Nanobody substitutions against an EthD domain-containing protein

The site on this EthD domain-containing protein from Pseudomonadota is a mostly helical surface where nonpolar side chains lie among glutamates and lysines. A binder has to cover the greasy patches without burying a charge that has no partner. All structures here are predicted, and the binding changes come from a computational model's assessment of those interfaces, not from measurement.

Target sequence: MLAFCAYYEGQVKGSEAEFDAYIQEVHLPLVAKYPKLQQLRFLKGMTREGLPPKFYLTFELFFKDWDDFEVAKISAERQLAVEDALKLEAMFDGKIHHVVYEMQDIPVAE

Starting nanobody: QVQLVESGGGLVQAGGSLRLSCAASGSSSRILVMGWYRQAPGKQRELVAAIYGESTTIYADSVKGRFTLSRDNAKNTVYLQMNSLKPEDTAVYYCNVLADDTYWGQGTQVTVSS

Here is the predicted structure of the unmutated complex.
């Protein structure tokens, strides 16, 4: 299983509520159309012990393997989402980091 | 199907103004985002401005303060007022609409001479 993650490090230039709504209502629905995508998660960074999160938000795309990831990467659906991401970049002051992880579930104690 | 009709392009001198319009028509139920991208020869297409929801307006840094995007919801029309035009604003401007699908206009040429 592969997890492709985008980490938003920085701050929203304007309204956070409007930025969060745009991502969830416009951008992520485009990403949800990627071929071979198994799961899509949205993670909002939370204040912990009085400290702001290092990443404002993260979203995670899950694929079975590298072959499925490559199918999504070259898809028309991904091209539309990349073009829409220019709007996110215009609203965000910071960096967007991308990482691909090899993922394994670790059993937890009952 | 959504059809987009773009107008307002042309030739203008540096420091001048132009107003682009894009009217969306067809059987689309709800338009979520309307806006403009542009592409100069040999360059990648870039965002100019977009409007989302009731009043959320997004501008590229290169046009902020000079360009103003507005929307007439009753007519499903977006207007781009371009002031203080510079030669680097020369490009083909494409209307972009997100509704049930993503729609692009045919493009309108804007040329800013020195």
């Amino acid at each position: 299983m592969l997890a492709f993650c985008a980490y938003y490090e920085g701050q929203v230039k304007g309204s956070e509520a409007e930025f969060d709504a745009y991502i969830q209502e416009v951008h992520l629905p485009l990403v949800a159309k990627y071929p071979k995508l198994q799961q899509l998660r949205f993670l909002k960074g939370m204040t912990r012990e009085g400290l702001p999160p290092k990443f404002y938000l993260t979203f995670e795309l899950f694929f079975k393997d590298w072959d499925d990831f490559e199918v999504a990467k070259i898809s028309a659906e991904r091209q539309l989402a990349v073009e829409d991401a220019l709007k996110l970049e215009a609203m965000f002051d910071g960096k967007i980091h991308h990482v691909v992880y090899e993922m394994q579930d670790i059993p937890v104690a009952e | 199907q959504v059809q987009l009709v773009e107008s307002g392009g042309g030739l203008v001198q540096a420091g001048g103004s132009l107003r682009l319009s894009c009217a969306a028509s067809g059987s689309s139920s709800r338009i979520l985002v309307m806006g403009w991208y542009r592409q100069a020869p040999g360059k990648q297409r870039e965002l100019v401005a977009a409007i989302y929801g009731e009043s959320t307006t997004i501008y590229a840094d290169s046009v902020k303060g000079r360009f103003t995007l507005s929307r007439d919801n009753a007519k499903n029309t977006v207007y781009l007022q371009m002031n203080s035009l510079k030669p680097e604003d020369t490009a083909v401007y494409y209307c972009n609409v997100l509704a049930d699908d993503t729609y692009w206009g045919q493009g309108t040429q804007v040329t800013v001479s020195s």

Numbering is sequential along each chain, with no antibody scheme. Each candidate is built on and compared with the template, the best design so far.

1. Y52->S/N96->Y. Binder Y52 in CDR2 lies against target A21, Y22 and V26 and hydrogen-bonds to E25, while N96 in CDR3 grazes target K87. Following these substitutions, predicted binding is reduced, and no reliable pose emerges. Losing the ring may uncover the nonpolar patch, or the new tyrosine may crowd K87.

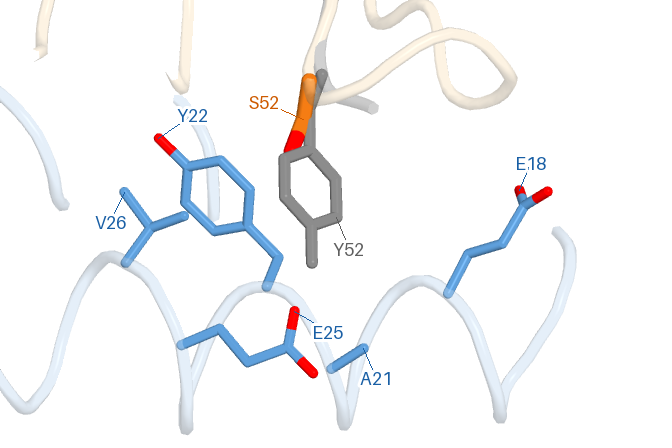
Y52->S laid onto the template's pose near target Y22, E25 and V26, with the old side chain gray, the new one orange and target residues blue. These views use one predicted model apiece and draw its polar contacts as dashes; a bond that most other predictions lack is treated as absent in the text.

2. V33->I/Y52->F. Binder V33 in CDR1 contacts target Y22, V26 and K87, which overlaps the patch under Y52. The variant's modelled grip loosens, and its placement is uncertain. Isoleucine may be too large here, though the lost hydroxyl could also matter.

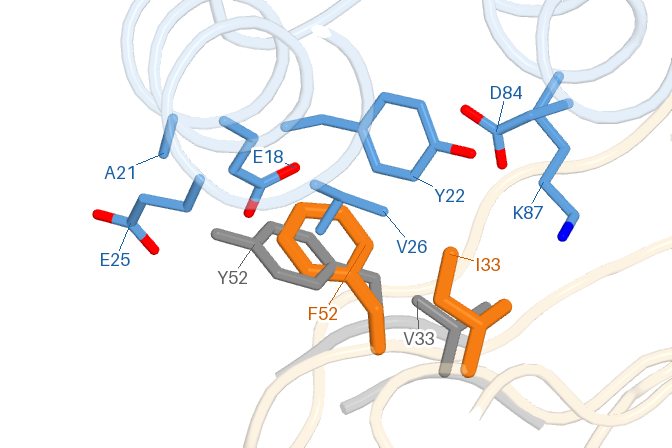
V33->I/Y52->F near target Y22, E25, V26 and K87.

3. Y52->F/L98->V. Binder Y52 again gives up the hydroxyl that bonds to target E25, and L98 in CDR3 rests on target V26. Introducing this pair raises predicted affinity, and it becomes the template. F52 now meets target Y22, K87 and M91, and V98 retains V26. Binder N96 gains a hydrogen bond to K87, while D61 loses its salt bridge to target K13. The ring seems to find a more nonpolar seat, and the previous loss cannot be blamed on phenylalanine alone.

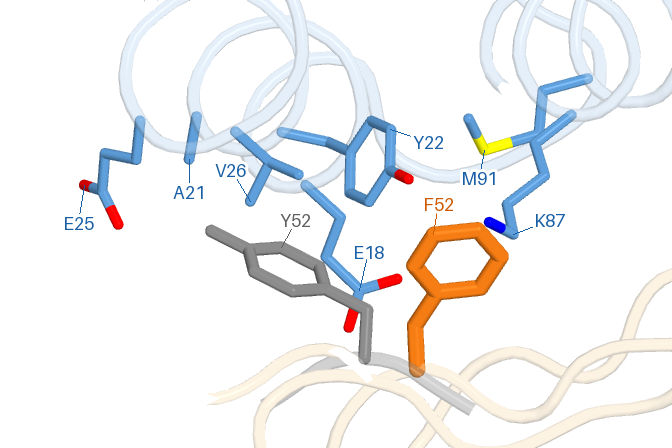
Y52->F near target Y22, K87 and M91.

4. I58->M/N96->W. Binder I58 in CDR2 covers target K87, A90 and M91, and N96 hydrogen-bonds to K87. Against the target, the pair makes for a much worse predicted binder, with no dependable pose. Tryptophan removes the amide that accepts lysine's bond and adds bulk, a plausible cause, although methionine may contribute.

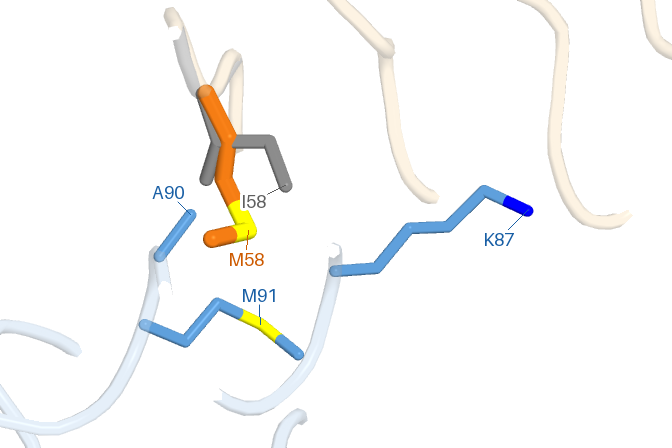
I58->M laid onto the template's pose beside target K87, A90 and M91.

5. Y59->V. Binder Y59 in CDR2 has no lasting target contact. The variant is predicted to bind more weakly than the template. Valine makes none either, so the contacts do not explain the loss.

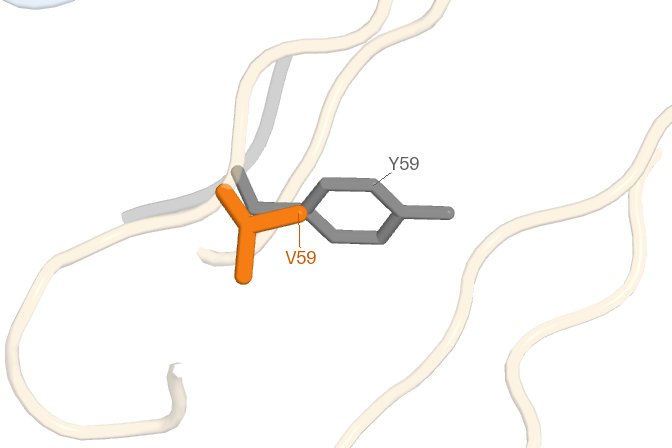
Y59->V, with no target residue close enough to draw.

6. G53->S. Binder G53 in CDR2 has no consistent partner on the target. With serine, predicted binding is enhanced, and the substitution is carried forward. S53 only brushes target E18, but neighbouring binder E54 gains a backbone hydrogen bond to it. The benefit probably comes from how the loop presents its main chain.

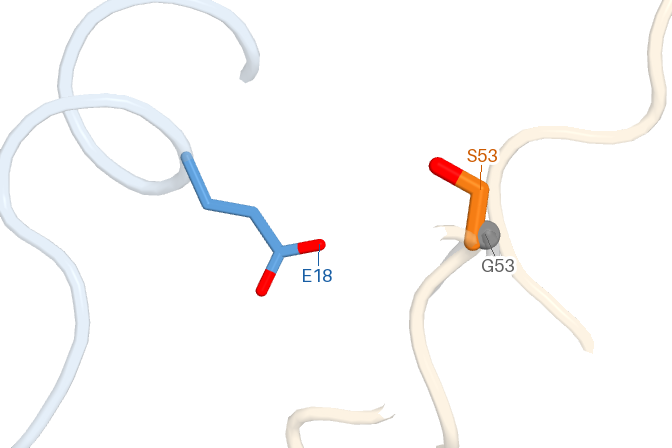
G53->S beside target E18.

7. F52->Y/A99->P. Binder F52 touches target E18, Y22 and M91, while A99 in CDR3 makes no regular contact. The predicted grip loosens sharply, and the pose is unresolved. The hydroxyl may not suit the ring's present seat, or proline may distort CDR3.

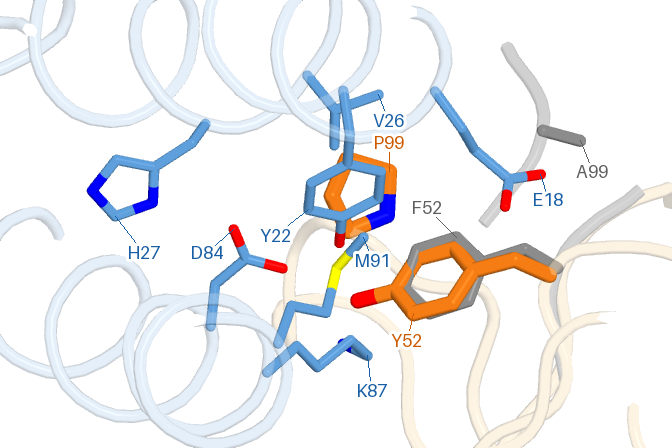
F52->Y/A99->P laid onto the template's pose near target E18, Y22, K87 and M91.

8. E54->D/T56->I. Both CDR2 residues hydrogen-bond to target E18, with E54 doing so through the backbone. Introducing the pair greatly lowers predicted affinity and leaves no trustworthy pose. Isoleucine lacks threonine's hydroxyl, and aspartate holds its negative charge closer to the main chain, so either could disturb the hold on E18.

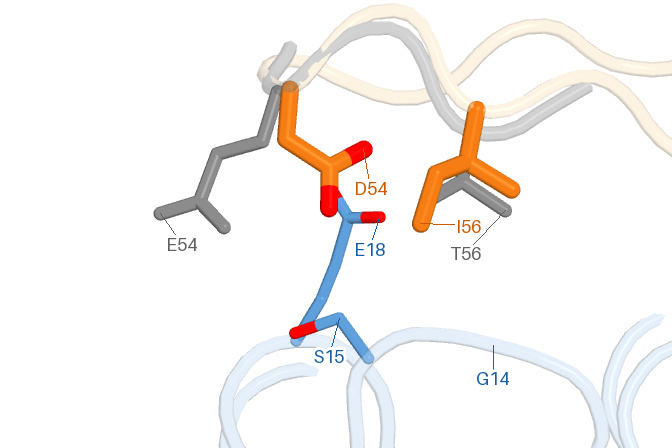
E54->D/T56->I laid onto the template's pose near target S15 and E18.

9. S55->Y/I58->Q. Binder S55 in CDR2 has no stable contact, whereas I58 lies on target K87, A90 and M91. These substitutions make for a far worse binder in the model, which cannot place it with confidence. A polar amide probably suits A90 and M91 poorly, and tyrosine may strain the turn.

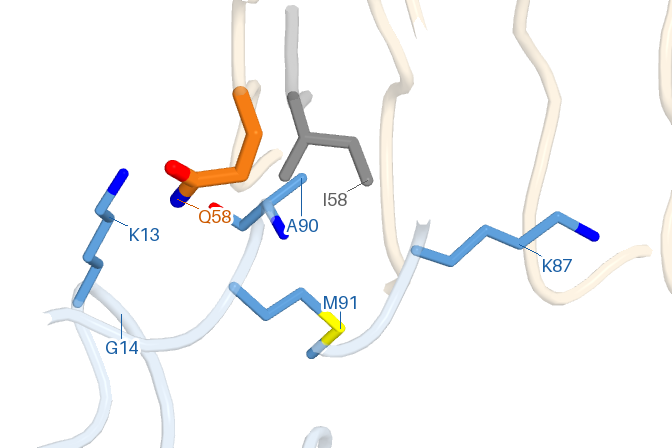
I58->Q near target K87, A90 and M91.

10. S53->K/E54->G. Binder S53 skims target E18, and E54 rests against it and bonds through the backbone. The variant is a stronger predicted binder and becomes the template. G54 keeps that bond, binder T56 adds a backbone bond to E18, and K53 makes only glancing contact. Removing an acid beside a glutamate, adding a positive charge and freeing the turn could all help.

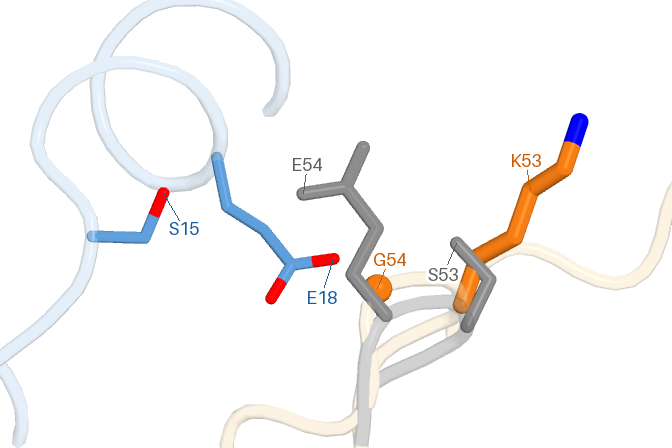
S53->K/E54->G near target S15 and E18.

11. L32->Y/I58->V. Binder L32 in CDR1 just reaches target V26, and I58 spans K87, A90 and M91. Following this pair, modelled binding improves, and both are kept. Y32 spreads across target Y22, E25 and V26, while V58 retains A90 and M91. The broader aromatic contact is the likelier source of the gain, though neither substitution is tested alone.

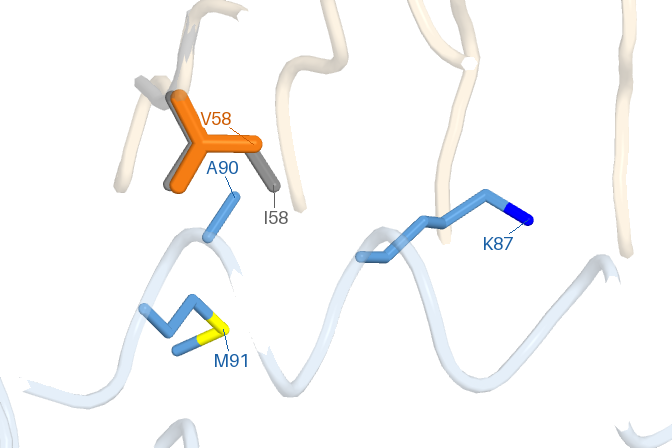
I58->V near target K87, A90 and M91.

12. S55->V/Y59->R. Binder S55 now grazes target E18, and Y59 grazes A90. The variant's computed grip is much looser. V55 remains marginal, R59 finds no steady partner, and binder Y32 loses target Y22 and E25, although K53 gains a salt bridge to E25. The binder seems to shift, and the new ion pair does not compensate.

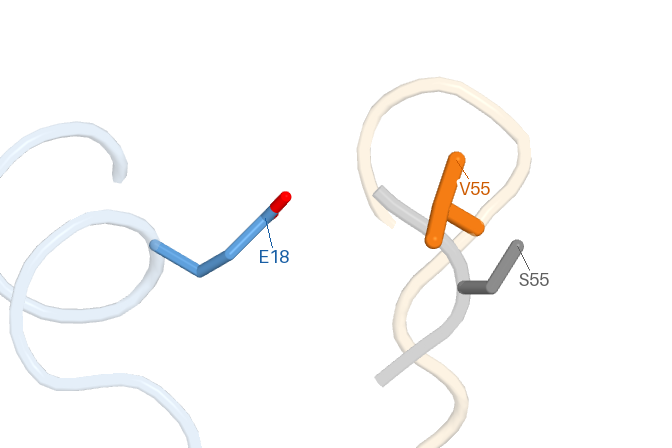
S55->V beside target E18.

13. R30->Q/F52->L. Binder R30 in CDR1 lightly touches target E25, and F52 sits among E18, Y22, K87 and M91. Introducing the pair lowers predicted affinity steeply, with no credible pose. Both the smaller side chain at 52 and the loss of a positive charge near E25 are possible causes.

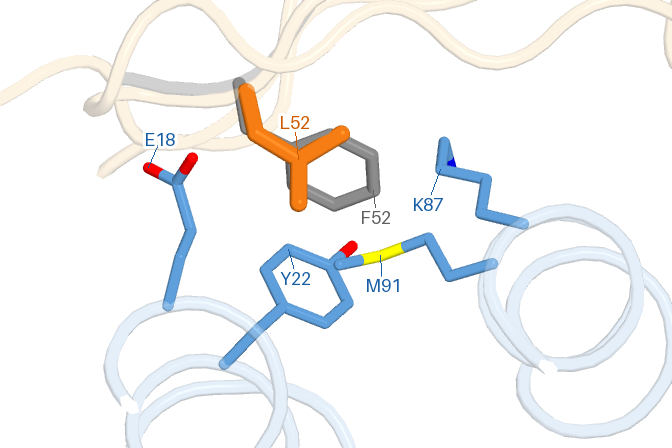
F52->L laid onto the template's pose among target E18, Y22, K87 and M91.

14. V98->I. Binder V98 contacts target V26. Isoleucine makes for an essentially unchanged binder in the prediction, so the template keeps valine. I98 still meets V26, though binder Y32 loses target Y22. This position appears to tolerate an extra carbon without profiting from it.

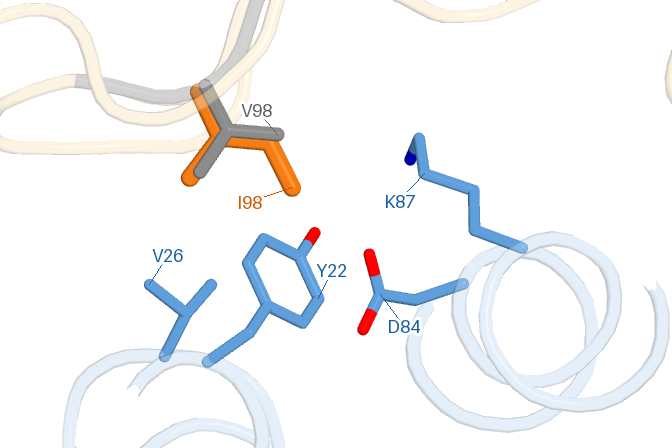
V98->I near target Y22, V26 and K87.

15. F52->L/K53->L. Binder F52 contacts target E18, Y22, K87 and M91, with K53 at the fringe of E18. The variant is expected to bind more weakly than the template. L52 keeps all but E18, L53 reaches target A21 and Y22, and binder T102 and W104 touch target L80. However, binder G54 loses its bond to E18, and Y32 loses Y22 and E25, which apparently outweighs the added nonpolar contact.

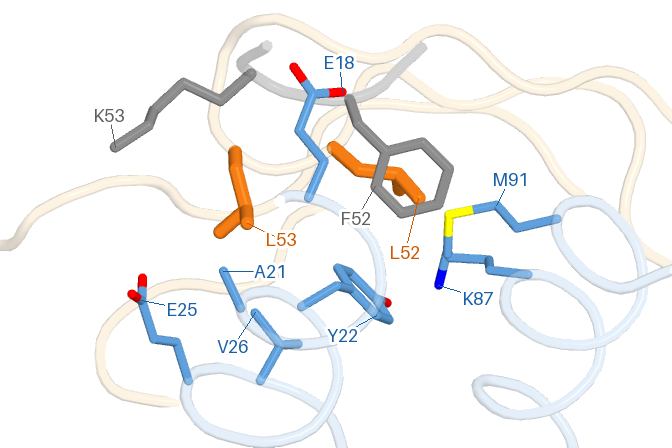
F52->L/K53->L near target E18, A21, Y22 and M91.

16. K53->S/G54->D. Binder K53 brushes target E18, and G54 bonds to it through the backbone. After these substitutions, predicted binding is greatly reduced. D54 presses its carboxylate close to E18, and binder T56 loses its hydrogen bonds there. Repulsion is the likely reason, since serine at 53 served in an earlier template, although losing glycine's flexibility and lysine's charge may add to it.

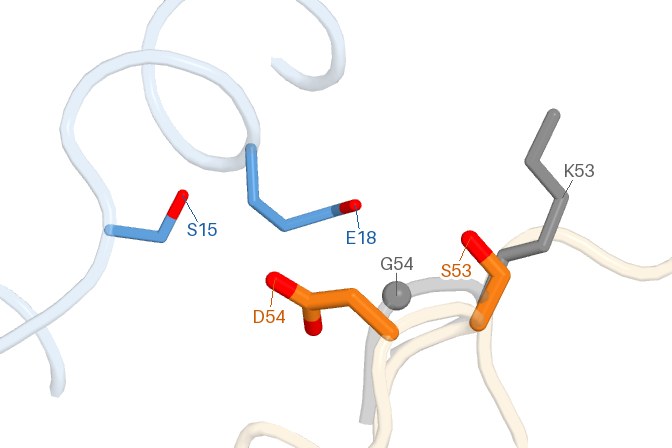
K53->S/G54->D near target S15 and E18.

17. F52->Y/K53->V. Binder F52 lies against target E18, Y22, K87 and M91, while K53 has only slight contact with E18. The modelled grip loosens drastically, and no pose is convincing. The restored hydroxyl is again a suspect, but branched valine could also disturb the turn.

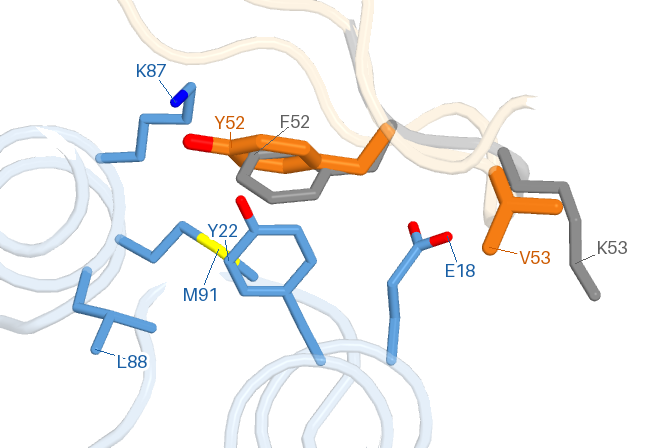
F52->Y/K53->V laid onto the template's pose near target E18, Y22, K87 and M91.

The best design is candidate 11, which differs from the start by L32->Y/Y52->F/G53->K/E54->G/I58->V/L98->V. It is predicted to bind far better than the start, with moderate confidence in the interface.

Final nanobody: QVQLVESGGGLVQAGGSLRLSCAASGSSSRIYVMGWYRQAPGKQRELVAAIFKGSTTVYADSVKGRFTLSRDNAKNTVYLQMNSLKPEDTAVYYCNVVADDTYWGQGTQVTVSS

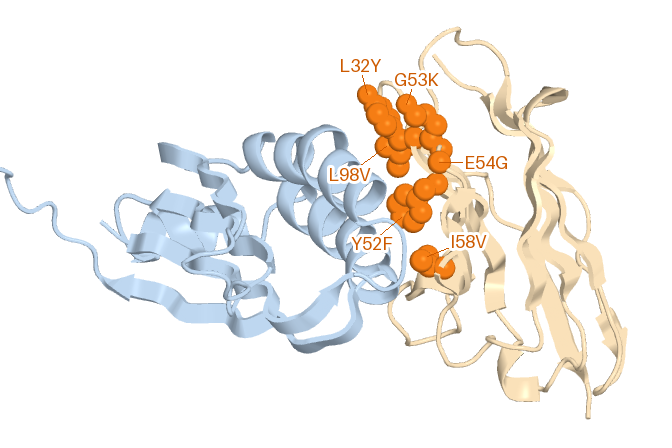
The final complex, with the target pale blue, the binder pale orange and side chains that differ from the start as orange spheres.

The predictions favor aromatic cover for the target's nonpolar surface, with binder Y32 across Y22, E25 and V26, and F52 between Y22 and M91. Compact aliphatic residues complete it: valine at 33 against target Y22 and K87, valine at 58 on A90 and M91, and valine or isoleucine at 98 on V26. Target E18 is best met by a CDR2 turn that offers hydrogen bonds from G54 and T56. Target K87 takes hydrogen bonds from binder N96 and framework Y37, while framework R45 pairs with target E83.

The predictions disfavor aspartate at binder position 54, large aromatics at 96, longer or polar side chains at 58, and replacing F52 or Y59. Apart from Y59->V, these warnings rest on paired substitutions, so the blame on any single residue remains an inference.